# Tuning a minibinder against an SH3b domain-containing protein

A tryptophan offers its broad aromatic ring from a strand of our target, an SH3b domain-containing protein from Streptomyces. Facing it is a 66-residue, three-helix minibinder. All structures and outcomes here come from computational prediction of the interface, not from measurement.

Target sequence: MLRTLRRLSALTLIPAALALPLAGTATATSTPPSGIGTGYPLSNYVGTPHPLLDVGTTCTRVTDTRSAKNSEDSGRVITLYLDPRCETPVAIIPPGDGWAWIAEVGAMSYTTSAA

Starting binder: QSFAEEMEDVRKEFDSYEEVSEEDQQYFFEQYRKIFIKAGHEPGKAEKQAKWIVEHLLPKLAERNQ

Computed backbone of the complex, before any changes:
């Protein structure tokens, strides 16, 4: 006798598309730097970025900084120095500007000040 | 002489200053501006950077020299 039609079990599997744990792309933008600017270990804004904080007149040490950017709306000037005591300037970066090359040894300290 | 060495030389010249006159500002402005241009910075940017240094940084360094 004709029991010919079994209902397809719900091969609800589709989708394969399950491979879309979208997470990867969104997370890159959800880790906001808390800084007013960004330092980079290599010239031309290359390498792993790190935040530059609004440190004010407190001379603050920095590493891995051979280029840097200052956020357009920071309201601060970022000054980078060759020495660890904020005495020899090598880059002065107003809001919205960048410095693609800071001396071959990189900056050792920075301050921030009113624009 | 490298950019870093030139910037250090100008910084050391300032060690003898306890105040910054308008004439001193003009002198150091030209020194810094020339160094930035020689390093390949745009002339307009070099001018703004040198102006900022002499107006804001040098007075603070002069206070430290007292």
């Amino acid at each position: 006798m004709l029991r010919t039609l079994r209902r397809l079990s719900a091969l609800t599997l589709i989708p394969a598309a399950l491979a879309l744990p979208l997470a990867g792309t969104a997370t890159a933008t959800s880790t906001p730097p808390s800084g007013i600017g960004t330092g980079y270990p290599l010239s031309n804004y290359v390498g792993t970025p790190h935040p530059l904080l609004d440190v004010g007149t407190t001379c603050t040490r920095v590493t891995d900084t051979r280029s840097a950017k200052n956020s357009e709306d920071s309201g601060r000037v970022i000054t980078l120095y060759l020495d660890p005591r904020c005495e020899t300037p090598v880059a002065i970066i107003p809001p919205g500007d960048g410095w693609a090359w800071i001396a071959e040894v990189g900056a050792m300290s920075y301050t921030t000040s009113a624009a | 002489q490298s950019f870093a060495e030139e910037m250090e030389d100008v910084r050391k010249e300032f060690d003898s200053y306890e105040e910054v006159s308008e004439e001193d500002q003009q002198y150091f402005f030209e020194q810094y501006r020339k160094i930035f241009i020689k390093a390949g910075h745009e002339p307009g940017k070099a001018e703004k950077q040198a102006k900022w240094i002499v107006e804001h940084l040098l007075p603070k360094l002069a206070e430290r020299n007292q």

That tryptophan is the target's Trp99, near Trp101 and the strand from Val90 to Ile92. Below, residues numbered above 66 always belong to the target, and the rest to the binder. Each mutant is built on the running best and compared with it.

## 1. F36Y and A39Q

Is the binder predicted to be worse after F36Y and A39Q than at the start?

Result: No, it is predicted to bind far better and becomes the running best.

In helix 2, Tyr36 keeps the phenylalanine's contact with Trp99 and adds a hydrogen bond to the Val90 backbone. Gln39 grazes Trp101, where alanine had no steady partner. Ala4, Met7 and Trp52 lose some packing. The new hydroxyl plausibly anchors the ring, but neither swap is tested alone.

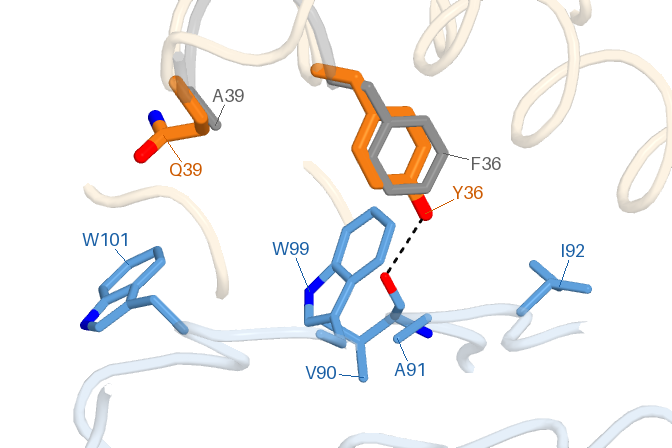
F36Y and A39Q near Val90, Trp99 and Trp101, with old side chains gray, new ones orange and target residues blue. Each close-up shows one of several predicted models, with close polar atoms joined by dashes; the text follows the consensus of the predictions, so the two can differ.

## 2. Q49I and L57F

Does the Q49I, L57F mutant gain or lose predicted affinity?

Result: It loses a great deal.

Both swaps lie in helix 3. Ile49 touches more of the target's strand but cannot make glutamine's hydrogen bond to the Ile92 backbone. Phe57 spreads from Pro89 onto Tyr81, Cys86 and Glu87, and the pose shifts. Extra hydrophobic contact apparently does not compensate for the disruption.

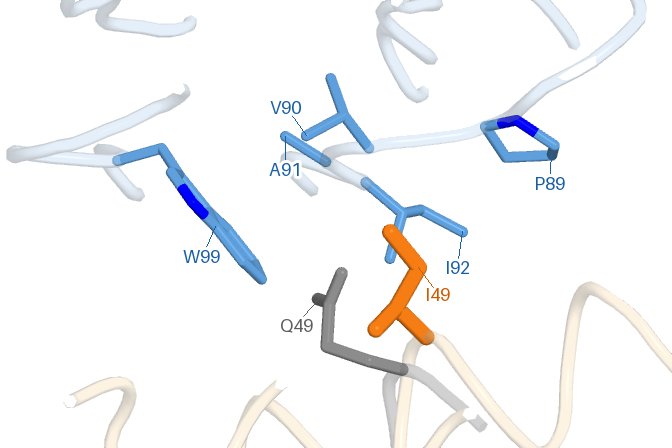
Q49I beside Val90, Ala91, Ile92 and Trp99.

## 3. K45Y

How would you characterise the impact of K45Y on the bound state?

Result: The modelled bound state is strongly destabilised.

Lys45, in helix 3, lies against Trp99, forms a salt bridge with Asp97 and hydrogen-bonds to the Gly98 backbone. With tyrosine, the binder cannot be placed reliably. A rigid, neutral ring may be a poor substitute for a flexible, positive chain.

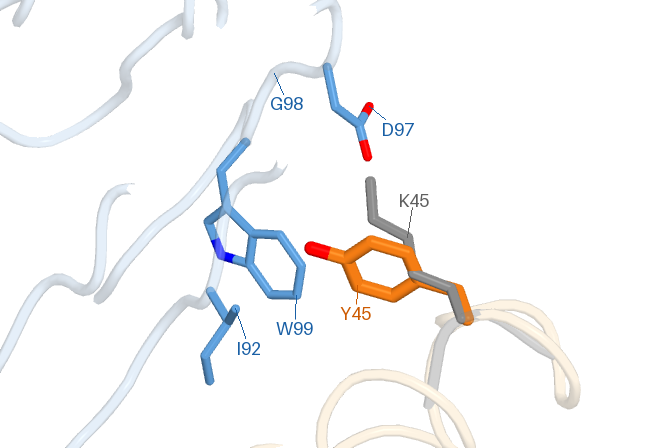
K45Y, overlaid on the earlier pose, near Asp97, Gly98 and Trp99.

## 4. Q49E and L61F

Should we expect a worse binder after Q49E and L61F?

Result: Yes, predicted binding is far worse.

In the running best, Gln49 hydrogen-bonds to the Ile92 backbone and Leu61, further along helix 3, touches Glu87. The mutant has no trustworthy pose. Glutamate lacks glutamine's hydrogen-bond donor and adds charge beside hydrophobic residues, though the bulkier Phe61 could also be responsible.

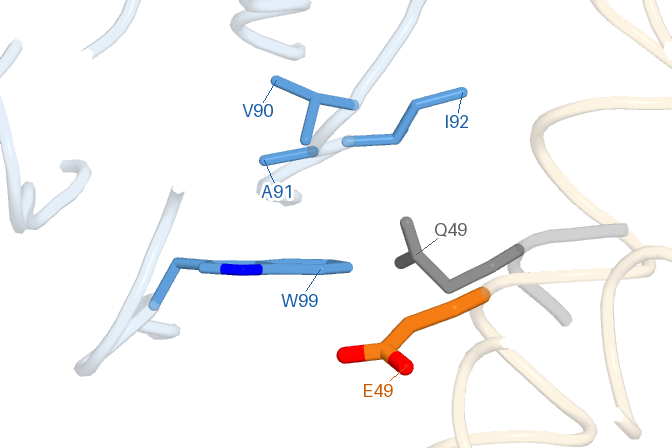
Q49E beside Val90, Ala91, Ile92 and Trp99.

## 5. S2T

Does S2T raise or lower the expected affinity?

Result: It raises it, and this mutant becomes the running best.

Neither serine nor threonine in this N-terminal loop touches the target steadily, so the contacts do not explain the gain.

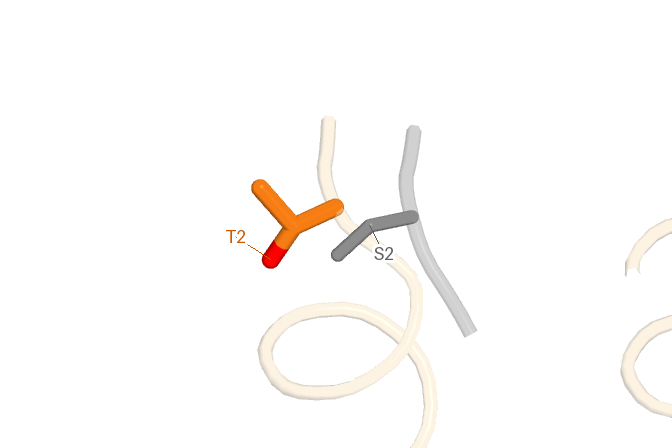
S2T, with no target residue close enough to draw.

## 6. R11D and K45E

What do R11D and K45E do to the bound state?

Result: They are predicted to destabilise it severely.

Arg11, in helix 1, makes a salt bridge with Glu87 and hydrogen bonds to its backbone and to Thr88. Lys45 engages Gly98 and Trp99. With both charges reversed, no dependable pose emerges. Repulsion from Glu87 and Asp97 is a reasonable inference, but the swaps cannot be separated.

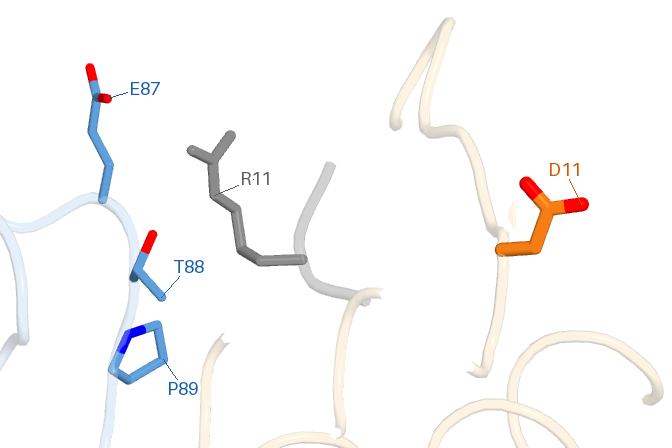
R11D, overlaid on the earlier pose, near Glu87, Thr88 and Pro89.

## 7. K45Y

With Thr2 now in place, is the binder predicted to be worse after K45Y?

Result: Yes, it is predicted to bind far worse.

The placement again becomes uncertain. Here Lys45 starts with its Gly98 hydrogen bond and Trp99 contact but no salt bridge, suggesting that its value goes beyond pairing with Asp97.

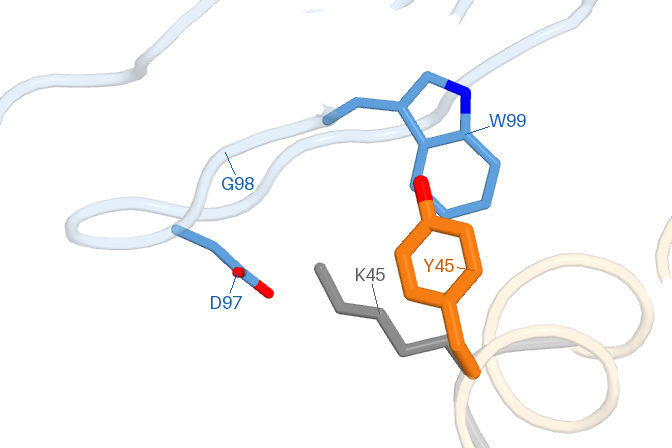
K45Y, overlaid on the earlier pose, beside Asp97, Gly98 and Trp99.

## 8. Q39N and Q49N

Does the Q39N, Q49N mutant gain or lose predicted affinity?

Result: It loses affinity.

Each amide is now one carbon shorter. Asn39 still touches Trp101, and Asn49 keeps the Ile92 hydrogen bond and Trp99 contact but no longer reaches Ala91. Reach may therefore matter alongside chemistry, although both swaps could contribute.

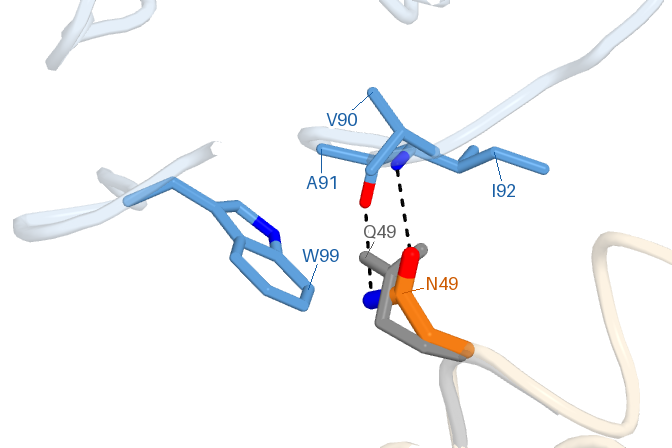
Q49N near Ala91, Ile92 and Trp99, with the old binder overlaid on the new pose.

## 9. M7P and H41Y

How does the bound state respond to M7P and H41Y?

Result: It is greatly destabilised in the prediction.

Met7, in helix 1, rests on Leu82, while His41, in the loop after helix 2, touches Trp99 and Trp101. The mutant's position is unresolved. Proline could distort the helix, or tyrosine could crowd the tryptophans.

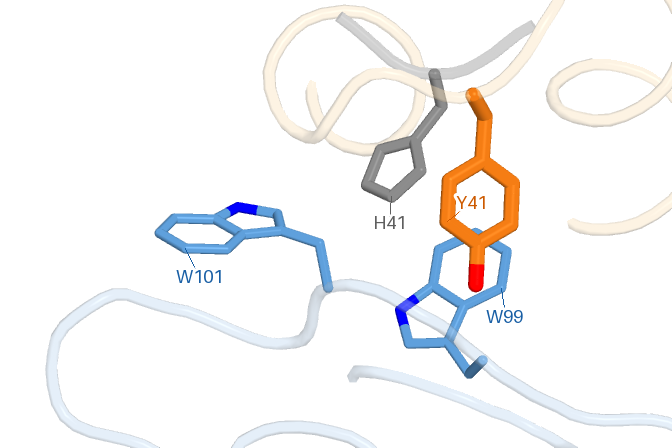
H41Y, overlaid on the earlier pose, near Trp99 and Trp101.

## 10. H56F

Is the binder expected to be worse after H56F?

Result: No, predicted binding is about the same, and His56 stays.

In helix 3, histidine hydrogen-bonds to Tyr81 and touches Pro89 and Ile92. Phenylalanine gives up the bond, keeps that packing and also lies against Thr79 and Tyr81. The trade appears even.

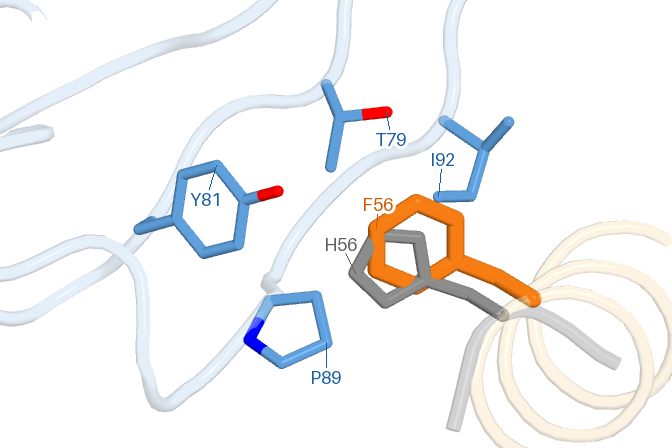
H56F among Thr79, Tyr81, Pro89 and Ile92.

## 11. E8D

Does E8D bring a gain or a loss in computed affinity?

Result: It brings a large loss.

Glu8, in helix 1, only brushes Thr88, whereas Asp8 hydrogen-bonds to it. However, the pose shifts: Phe3, Tyr36 and Leu57 find new contacts, and Arg11 loses its packing against Thr88. The new bond may come at the price of a poorer overall fit.

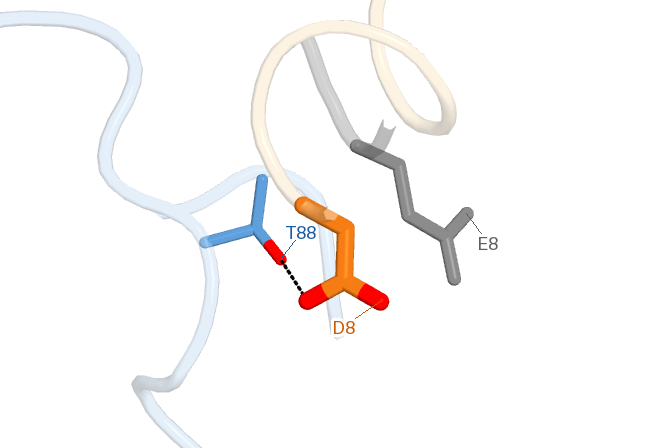
E8D beside Thr88.

## 12. K60L

How would you describe the effect of K60L on the bound state?

Result: The predicted complex is much less stable.

Lys60 reaches from helix 3 to hydrogen-bond with the Cys86 backbone. Leucine has no donor in its side chain and finds no steady partner. Leu57 gains contact with Tyr81, which seemingly cannot replace the polar link.

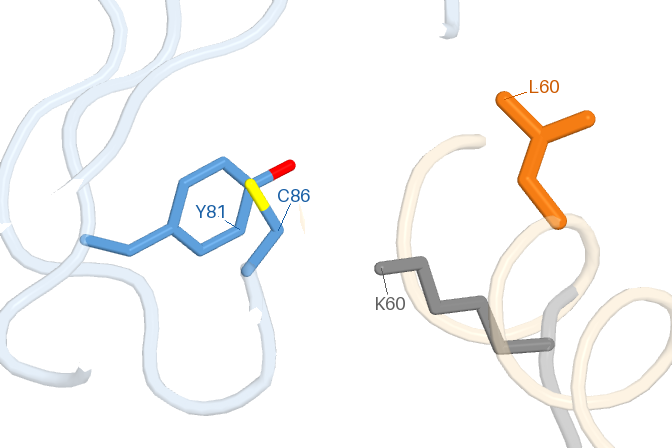
K60L near Tyr81 and Cys86.

## 13. Q39I

Does Q39I make for a worse binder in the prediction?

Result: No, it is predicted to bind about equally, and Gln39 stays.

Isoleucine leans on Trp101 as glutamine does, so packing may be enough here for now. Elsewhere, Glu8 gains a hydrogen bond to Thr88 while Arg11 loses its bond to the Glu87 backbone.

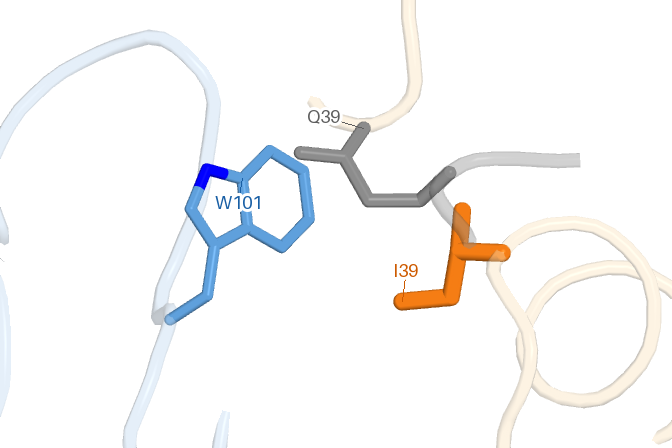
Q39I beside Trp101.

## 14. W52R

Does the W52R mutant gain or lose predicted affinity?

Result: It gains affinity and becomes the running best.

Trp52, in helix 3, lies against Ile92 and Pro94. Arginine keeps those contacts and adds a hydrogen bond to the Ile92 backbone and a salt bridge with Asp97. Its long stem and charged tip seem well matched to a hydrophobic patch with an acidic edge. Gln39 and His41 also gain hydrogen bonds, to the backbones of Ile102 and Trp101 respectively.

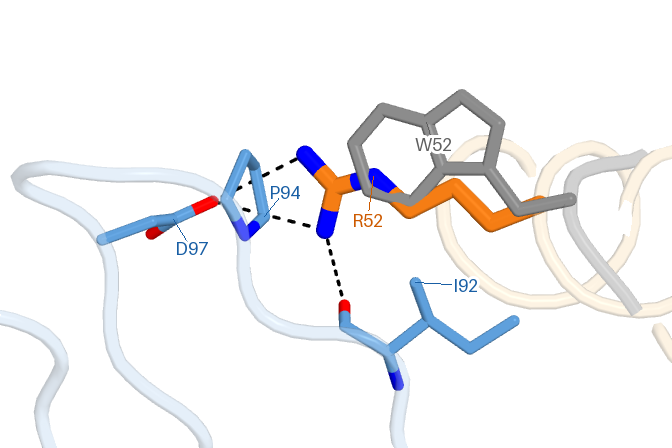
W52R beside Ile92, Pro94 and Asp97.

## 15. M7I

What impact does M7I have on the bound state?

Result: Its predicted stability is essentially unaltered, and Met7 stays.

Methionine touches Leu82 and Val90, while the shorter isoleucine reaches only Leu82. Arg11 also loses its packing against Glu87 and its hydrogen bond to Thr88. This end of the interface appears to tolerate some loosening.

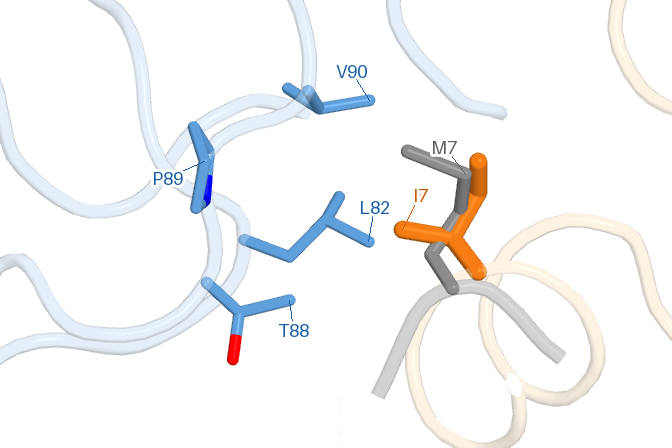
M7I near Leu82, Thr88, Pro89 and Val90.

## 16. D15E and H41L

Is the binder predicted to be worse after D15E and H41L?

Result: Yes, it is expected to bind far worse.

Position 15, in helix 1, has no steady target contact either way. Leu41 still touches Trp101 but loses histidine's hydrogen bond to that backbone and its contact with Trp99. Tyr36 and Lys45 also leave Trp99, and Gln39 loses its Ile102 bond. His41 may organise this cluster, though its swap is not isolated.

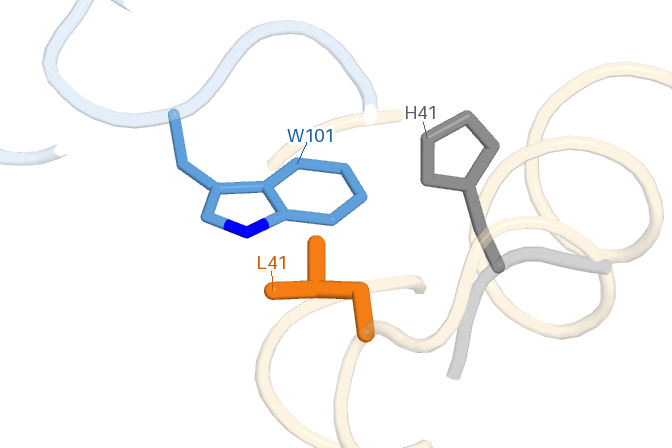
H41L near Trp101, with the old binder overlaid on the new pose.

## 17. R11A and R52S

Does predicted affinity rise or fall with R11A and R52S?

Result: It falls.

Ala11 gives up arginine's hydrogen bonds to Glu87 and Thr88 and only skims Thr88. Ser52 touches Ile92 but loses the backbone bond, the Pro94 contact and the Asp97 salt bridge. His41 loses its Trp101 bond, while Lys60 regains its Cys86 bond. The small side chains probably lack the necessary reach, but their separate costs are unknown.

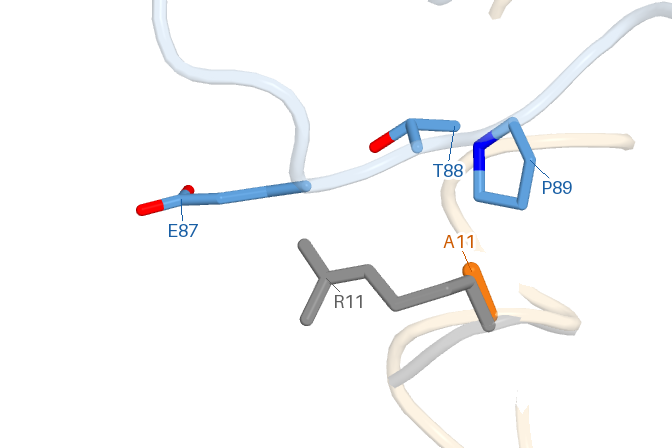
R11A near Glu87, Thr88 and Pro89.

## 18. Q49L

How would you characterise the impact of Q49L on the bound state?

Result: The modelled bound state is strongly destabilised.

Leucine keeps only the Trp99 contact, losing Ala91, Ile92 and the backbone hydrogen bond. His41 and Lys45 also slip off Trp99. This lone swap agrees with the isoleucine, glutamate and asparagine mutants: position 49 seems to need both glutamine's amide and its length.

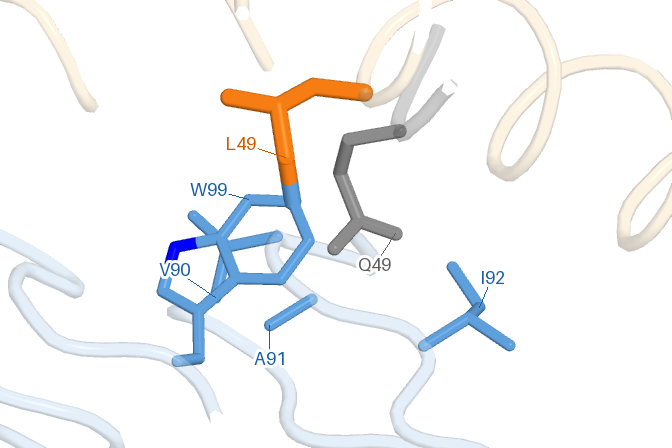
Q49L beside Val90, Ala91, Ile92 and Trp99.

## What this target wants

The best design overall is mutant 14, carrying S2T, F36Y, A39Q and W52R. It is predicted to bind far better than the start, with a confidently modelled interface.

Final binder: QTFAEEMEDVRKEFDSYEEVSEEDQQYFFEQYRKIYIKQGHEPGKAEKQAKRIVEHLLPKLAERNQ

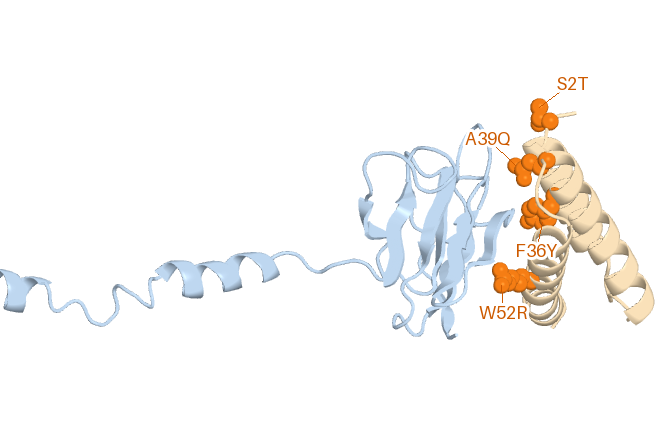
The final complex, with the target pale blue, the binder pale orange and side chains that differ from the start as orange spheres.

The predictions favor side chains that pack against the target while hydrogen-bonding to its backbone: Tyr36 to Val90, His41 to Trp101, and Gln49 and Arg52 to Ile92. They favor positive residues near its acidic groups, with Arg52 at Asp97, Arg11 at Glu87 and Lys45 along Trp99. Lys60 is also preferred to leucine, although its Cys86 bond comes and goes.

The binder's Phe3, Met7, Ile53 and Leu57 supply hydrophobic contact around the target's Leu82, Pro89 and Val90. Isoleucine at 7 or 39 and phenylalanine at 56 are tolerated, and threonine is preferred at 2 for no evident reason.

The predictions argue against replacing Gln49, putting tyrosine at 45 or shortening Glu8. Paired swaps also caution against changing His41, reversing the positive charges or trimming the arginines. Above all, they favor keeping the polar anchors and the cluster around Trp99 over adding hydrophobic bulk.